Redesigning a nanobody against a DUF2384 protein

The target is a DUF2384 domain-containing protein from a Gammaproteobacteria bacterium.

Target sequence: MVFKINKPFESERKISQSVIQVIELLGMYNAELARILGQQCGDIGELTSGQRCIKRGSNAWHQAALFIETYHLLFDYFDADSVAMYHWMRAHNKHLKGTPHLLIVDDNKLQSIHDYLCQLNQQKSQQADR

Starting nanobody, numbered sequentially along the chain: QVQLQESGGGLVQAGGSLRLSCAASGTISYIRVMGWYRQAPGKEREFVAAITSSRSTDYADSVKGRFTISRDNAKNTVYLQMNSLKPEDTAVYYCAVRAYTPGSTLGYDYWGQGTQVTVSS

Predicted structure:
Amino acid sequence: MVFKINKPFESERKISQSVIQVIELLGMYNAELARILGQQCGDIGELTSGQRCIKRGSNAWHQAALFIETYHLLFDYFDADSVAMYHWMRAHNKHLKGTPHLLIVDDNKLQSIHDYLCQLNQQKSQQADR
Amino acid sequence: QVQLQESGGGLVQAGGSLRLSCAASGTISYIRVMGWYRQAPGKEREFVAAITSSRSTDYADSVKGRFTISRDNAKNTVYLQMNSLKPEDTAVYYCAVRAYTPGSTLGYDYWGQGTQVTVSS
Repeated sequence: MVFKINKPFESERKISQSVIQVIELLGMYNAELARILGQQCGDIGELTSGQRCIKRGSNAWHQAALFIETYHLLFDYFDADSVAMYHWMRAHNKHLKGTPHLLIVDDNKLQSIHDYLCQLNQQKSQQADR
Repeated sequence: QVQLQESGGGLVQAGGSLRLSCAASGTISYIRVMGWYRQAPGKEREFVAAITSSRSTDYADSVKGRFTISRDNAKNTVYLQMNSLKPEDTAVYYCAVRAYTPGSTLGYDYWGQGTQVTVSS
């Protein structure tokens, strides 16, 4: 579409592959992805093997899209520094009042993390004009 | 909700220059990419240029070296400086942005209404 930069959502296969890749890049477990998507661990095993795809319009689809977008915002903020991204997810964050990784997995705060990273990216872009 | 307002279109002779502007307003959390598309009569809309929040740029081959995209992040505004204009550049030019709004799940593509550029020979 516009800008052709990112098309993980154009098919059920692509979003499913992308969300699995995101948990691997962030050093997360299948059980944690199951909690994020509202699915059982067995369902995640079938996603990783390619036997199943996340269905368009499902809750799992919306959560996967939000998680993939959150990863992209994190990627932008840290200029693709995977070490900084990994540590940011696992360090206590004063603004969020918690650890982003645990807030996402345990507290259903994925949208809050997403929105915060949007704010950080916007602030960074405005500061870069200096 | 994001609104885009283009300006700067018009009639110009071949070899001339125009500068397009597009300001984004509304409830905006983050504008990830800003850019320009164009559509000539009877043709499909085509990519012209894009610029990211970190100012990485991309151009269609047909405009490289003649057009320059820039953005002012404090004003949420993108510009297209069009030099050495040719009759084949005649089109409606659309501003487009990919932006996030508070509470959204995804970034969405927002489009302006378009501004006419006409290059006479």

All structures and binding effects here come from computation, not experiment.

Step 1 makes the swaps Y108→Q and D109→Y in the binder's CDR3, where neither original residue steadily touches the target. Would the pair be worth keeping?

Result: No, predicted binding declines. The variant has no reliable pose, so the cause is unclear, and the starting design remains the parent sequence.

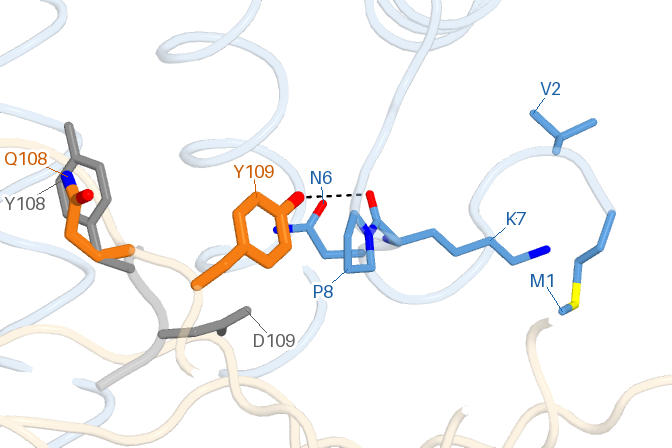
Y108→Q and D109→Y near target M1, V2, N6, K7 and P8, with old side chains gray, new ones orange and target residues blue. Each close-up shows one of several predicted models, with close polar atoms joined by dashes; the text follows the consensus of the predictions, so the two can differ.

Step 2 pairs Y108→Q with V33→A in CDR1, where the valine rests against F3 and I5 in the target's N-terminal loop. How does this variant stack up against the parent sequence?

Result: Ahead of it in predicted binding, and both swaps are carried forward. A33 touches only F3, Q108 makes no lasting contact, and the backbone of binder G107 gains a hydrogen bond to target E69. CDR3 may be settling better, though neither swap can take the credit alone.

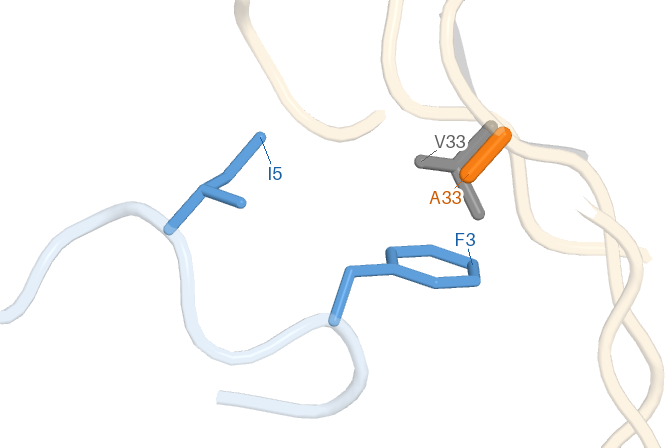
V33→A beside target F3 and I5.

Step 3 combines R32→N in CDR1 with D109→Y. R32 forms a salt bridge with target D76, while D109 now grazes target M1 and F3. Do these swaps impair binding?

Result: Yes, severely in the prediction, and no dependable pose emerges. D109→Y has now appeared in two such variants, which makes it a suspect without isolating it.

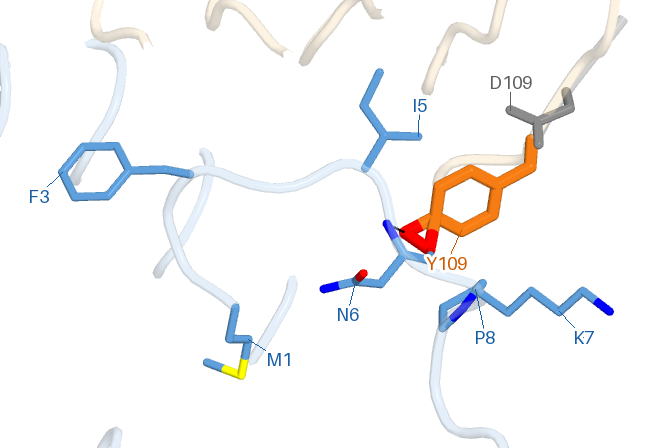
D109→Y near target M1, F3, I5, N6, K7 and P8.

Step 4 tries R32→Y alone, replacing the salt bridge partner of target D76 with an aromatic residue. Would it be worth adopting?

Result: No, predicted binding falls sharply, and the placement of the binder becomes uncertain. A broad, rigid ring may not fit where the flexible arginine does.

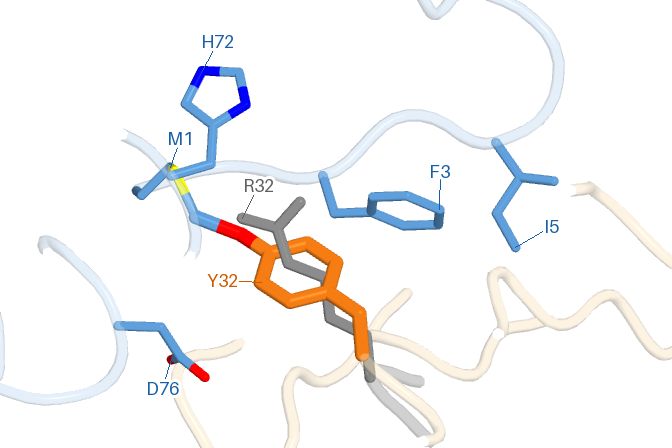
R32→Y near target M1, F3, I5, H72 and D76.

Step 5 makes M34→R in CDR1 and D109→L in CDR3. Both old residues brush target F3, and D109 also brushes M1. How does the variant compare with the parent sequence?

Result: Behind it in predicted binding. L109 packs against target F3 and I5, R34 still only skims F3, and binder R71 gains a salt bridge to target D129, but binder N73 loses its packing on S125 and Q126. Position 34 usually points into a nanobody's core, so a charge there could offset the gains.

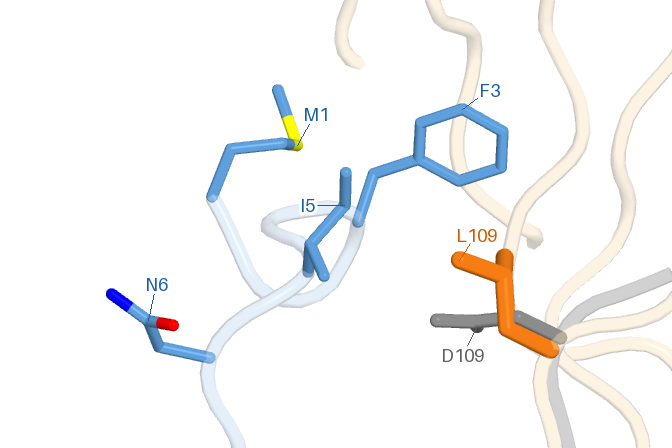
D109→L beside target M1, F3, I5 and N6.

Step 6 changes CDR3 with S104→L and G107→M. Both old residues hydrogen bond through their backbones, S104 to target Q111 and G107 to target E69. Does the pair harm binding?

Result: No, predicted binding improves, and this becomes the parent sequence. M107 keeps the backbone bond and adds packing against E69 and L73, while L104 has only slight contact with Q111. The pose shifts, and binder Y100 trades its hydrogen bond to E69 for bonds to Q111 and D115. Methionine plausibly covers helix surface that glycine leaves bare, but the swaps are not tested separately.

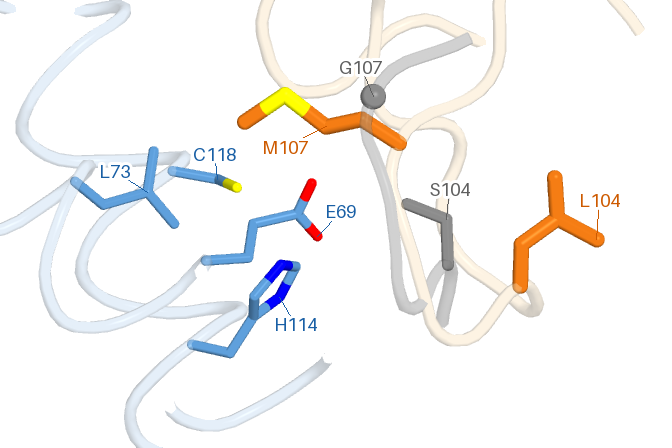
G107→M and S104→L with target E69, L73, H114 and C118.

Step 7 makes Y30→W and M34→I in CDR1. Y30 nestles against target L73, C118, N121 and Q122, whereas M34 has no steady partner by now. Are these swaps worth keeping?

Result: No, predicted binding is much weaker, with no convincing pose. Tryptophan may be too large for the tyrosine's site, although the swap at 34 could also contribute.

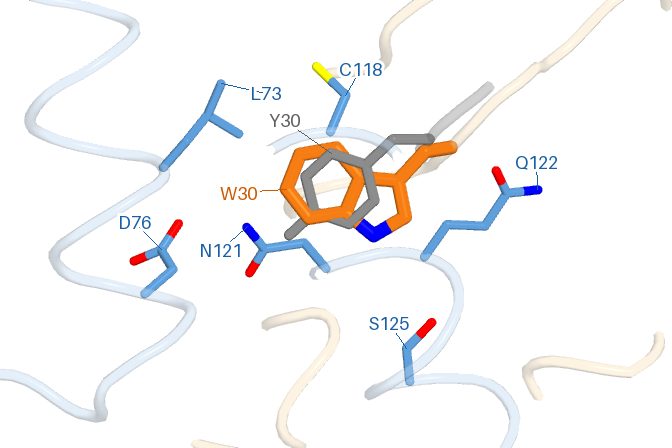
Y30→W among target L73, D76, C118, N121, Q122 and S125.

Step 8 joins G35→T in CDR1 with S53→V in CDR2. G35 makes no regular target contact, and S53 lightly touches target S125. Where does this variant stand against the parent sequence?

Result: Far behind in predicted binding. V53 packs against S125 and T35 finds no partner, while hydrogen bonds vanish from binder I31 to target Q122, N73 to S125, and Y100 to Q111. Either enlarged side chain might be nudging the binder away from that helical face.

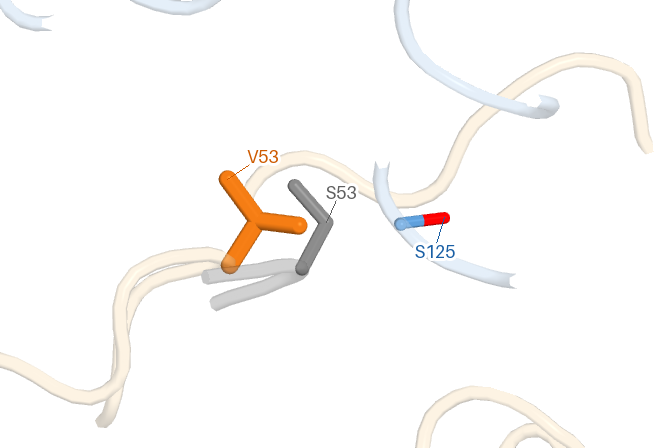
S53→V next to target S125.

Step 9 makes L106→Y in CDR3, where leucine lies against the target's helical residues A65, L66 and E69. Does it impair binding?

Result: Yes, predicted binding weakens. Y106 keeps A65, reaches F9 and hydrogen bonds to W61, but leaves L66 and E69. Binder Y100 also returns to E69, giving up Q111 and D115. The longer ring seems to pull CDR3 out of an arrangement that compact leucine supports.

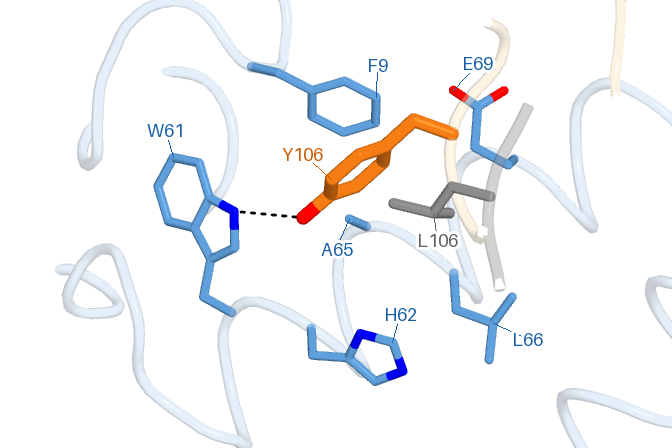
L106→Y with target F9, W61, H62, A65, L66 and E69.

Step 10 removes a negative charge with D58→N in CDR2, where the aspartate touches target V2. Would this be worth adopting?

Result: Not especially; predicted binding barely changes, and the parent sequence stays. N58 lets go of V2, while binder Y37 picks it up and binder R32 hydrogen bonds to target N6. These contacts along the target's N-terminal loop appear fairly interchangeable.

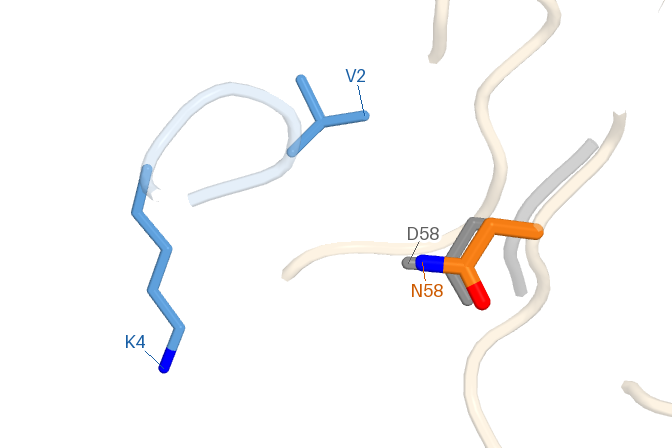
D58→N near target V2 and K4.

Step 11 tries R32→N by itself, again removing the arginine that pairs with target D76. How does it stack up against the parent sequence?

Result: Ahead in predicted binding, so N32 is carried forward. It makes only glancing contact with D76, and no new contact explains the gain. The salt bridge is evidently dispensable here, and a small polar residue may be easier to accommodate than arginine or tyrosine. The same swap fared badly in step 3, but alongside D109→Y and before CDR3 gained L104 and M107.

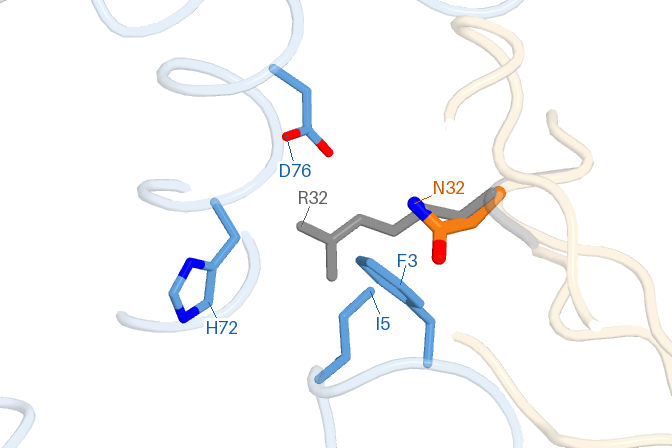
R32→N near target F3, I5, H72 and D76.

Step 12 makes A96→W at the base of CDR3, where alanine has no steady contact with the target. Does it hurt binding?

Result: Yes, predicted binding drops. W96 reaches target P8, but the pose shifts. Despite new contacts elsewhere, binder Y30 loses C118, and the hydrogen bonds from binder I31 to Q122 and N73 to S125 disappear. The bulky ring probably fits only by displacing the binder.

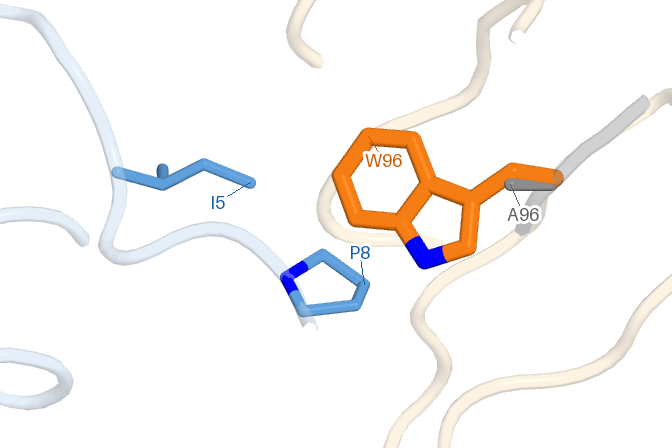
A96→W near target I5 and P8, with the old binder laid onto the new pose.

Step 13 combines Y100→P and L106→F in CDR3. Y100 hydrogen bonds to target Q111 and D115 and packs against H114, D115 and C118, while L106 covers A65, L66 and E69. Would the pair be worth keeping?

Result: No, predicted binding declines steeply, and no trustworthy pose remains. Proline lacks tyrosine's reach and hydroxyl and constrains the backbone. Phenylalanine may also repeat the trouble tyrosine had at 106.

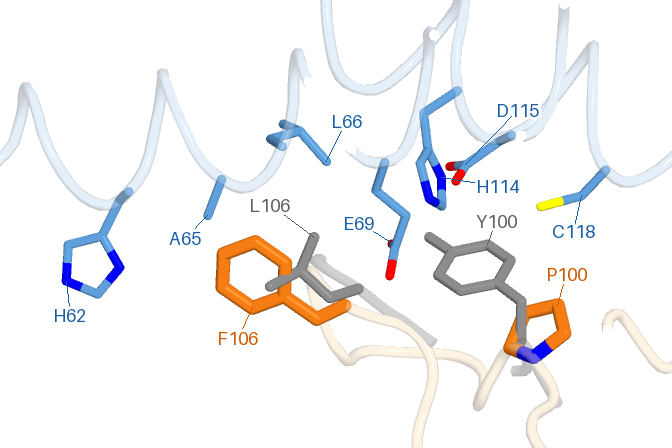
Y100→P and L106→F with target H62, A65, L66, E69, H114, D115 and C118.

Step 14 introduces charges with S53→R in CDR2 and L104→D in CDR3. The old residues only skim the target, at S125 and Q111 respectively. How does this variant compare with the parent sequence?

Result: Far behind in predicted binding. Without a credible pose, the contacts offer no explanation, and either swap could be responsible.

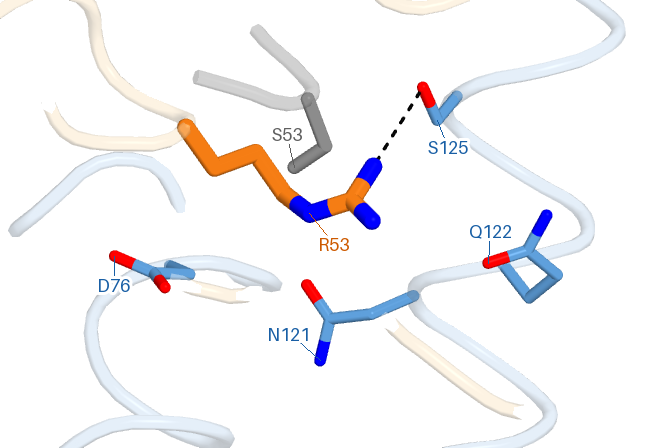
S53→R near target D76, N121, Q122 and S125.

Step 15 makes Y100→R and T105→L in CDR3. Y100 engages target Q111, H114, D115 and C118, and the backbone of T105 hydrogen bonds to Q111. Do the swaps impair binding?

Result: Yes, predicted binding suffers greatly. R100 forms a salt bridge with D115 and still meets H114 and C118, and L105 keeps the backbone bond while packing against H62 and Q111. However, position 100 loses Q111 and binder I31 loses its bond to Q122. A charge pair may be a poor substitute for a well-seated ring, though L105 could share the blame.

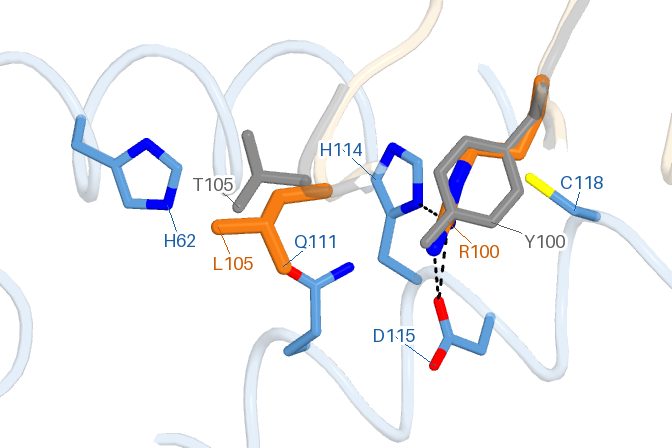
Y100→R and T105→L with target H62, Q111, H114, D115 and C118.

Step 16 removes hydroxyl groups with Y30→F and T105→V. Y30 sits against target L73, C118, N121 and Q122, and T105 bonds to Q111 through its backbone. Is this pair worth adopting?

Result: No, predicted binding declines. F30 keeps the same neighbors, and V105 retains the backbone bond and adds packing on target L66. The contacts do not explain the loss, although one or both hydroxyls may suit these partly polar surroundings.

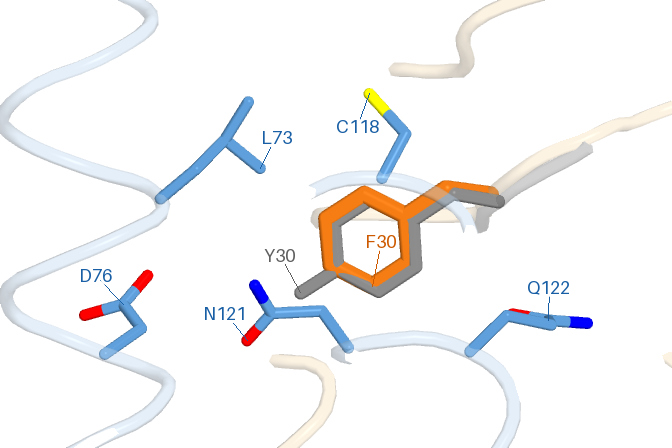
Y30→F among target L73, D76, C118, N121 and Q122.

Step 17 tries A96→L, again replacing the CDR3 alanine that has no steady target partner. How does it fare against the parent sequence?

Result: Behind it in predicted binding. L96 finds no partner either, and the contacts change too little to explain the decline. Together with the tryptophan variant, this suggests that the base of the loop has little spare room.

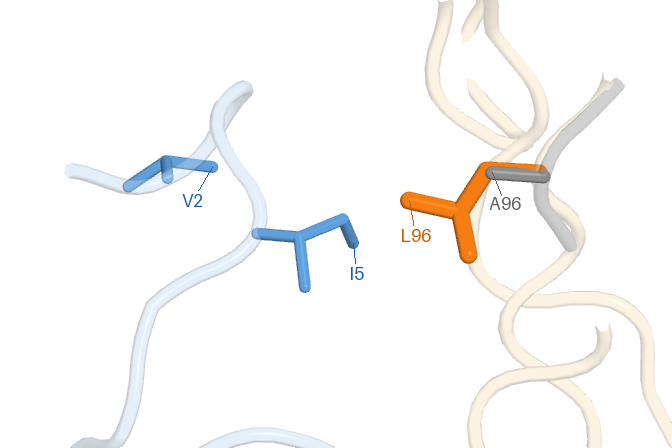
A96→L near target V2 and I5.

Step 18 makes S53→R alone, replacing the CDR2 serine that brushes target S125. Does it impair binding?

Result: Yes, by a large predicted margin. R53 packs against N121, Q122 and S125 and hydrogen bonds to the latter two, but the pose shifts. Binder I31 and N73 lose their bonds to Q122 and S125, as they did in the variant containing V53. A larger residue here probably crowds out the existing backbone contacts.

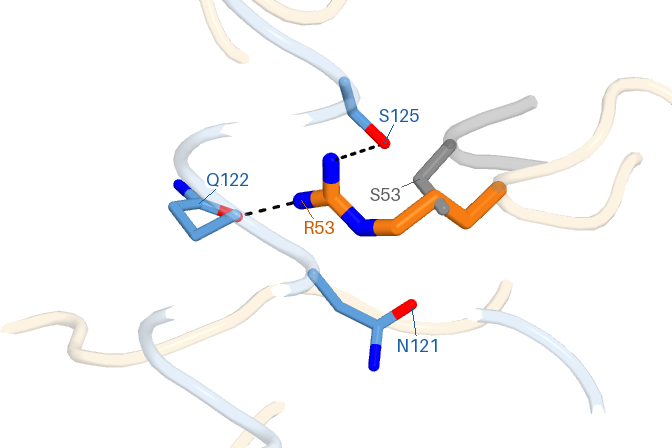
S53→R beside target N121, Q122 and S125.

The best design overall comes from step 11 and carries R32→N, V33→A, S104→L, G107→M and Y108→Q. It has a confidently modelled interface and is predicted to bind far better than the start.

Final sequence: QVQLQESGGGLVQAGGSLRLSCAASGTISYINAMGWYRQAPGKEREFVAAITSSRSTDYADSVKGRFTISRDNAKNTVYLQMNSLKPEDTAVYYCAVRAYTPGLTLMQDYWGQGTQVTVSS

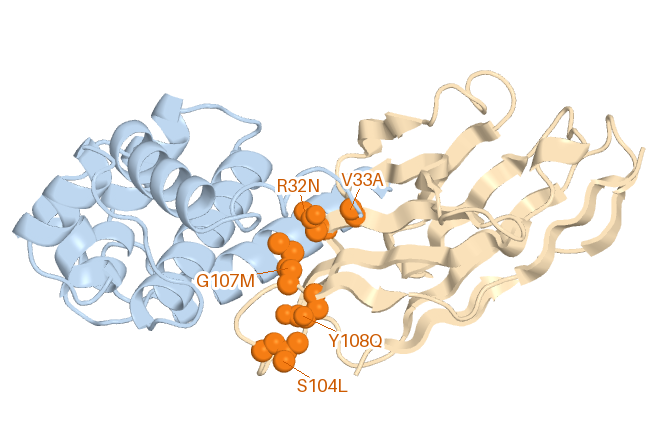
The final complex, with the target pale blue, the binder pale orange and side chains that differ from the start as orange spheres.

The predictions favor a binder that holds the target's helices with tyrosines at 30 and 100. Y30 packs against target L73, C118, N121 and Q122, while Y100 covers H114, D115 and C118 and hydrogen bonds to Q111 and D115. Every replacement of either fared worse, though always alongside another swap. Nonaromatic hydrophobic side chains suit the patch around target A65, L66 and E69, with leucine at 106 and methionine at 107.

Hydrogen bonds involving backbone atoms also appear worth protecting: binder I31 to target Q122, N73 to S125 and D129, T105 to Q111, and M107 to E69. At the edges, binder R55 pairs with target D129, despite the like charge of binder D72 nearby, and binder R98 rests on target I5.

Elsewhere, the predictions favor small residues, with asparagine at 32, serine at 53 and alanine at 96, and the best design also has alanine at 33. They argue against aromatic rings at 32 and 106, extra bulk at 53 and 96, and, less certainly, tyrosine at 109. A new contact or salt bridge is not expected to help if it costs the binder its existing seat on the helices.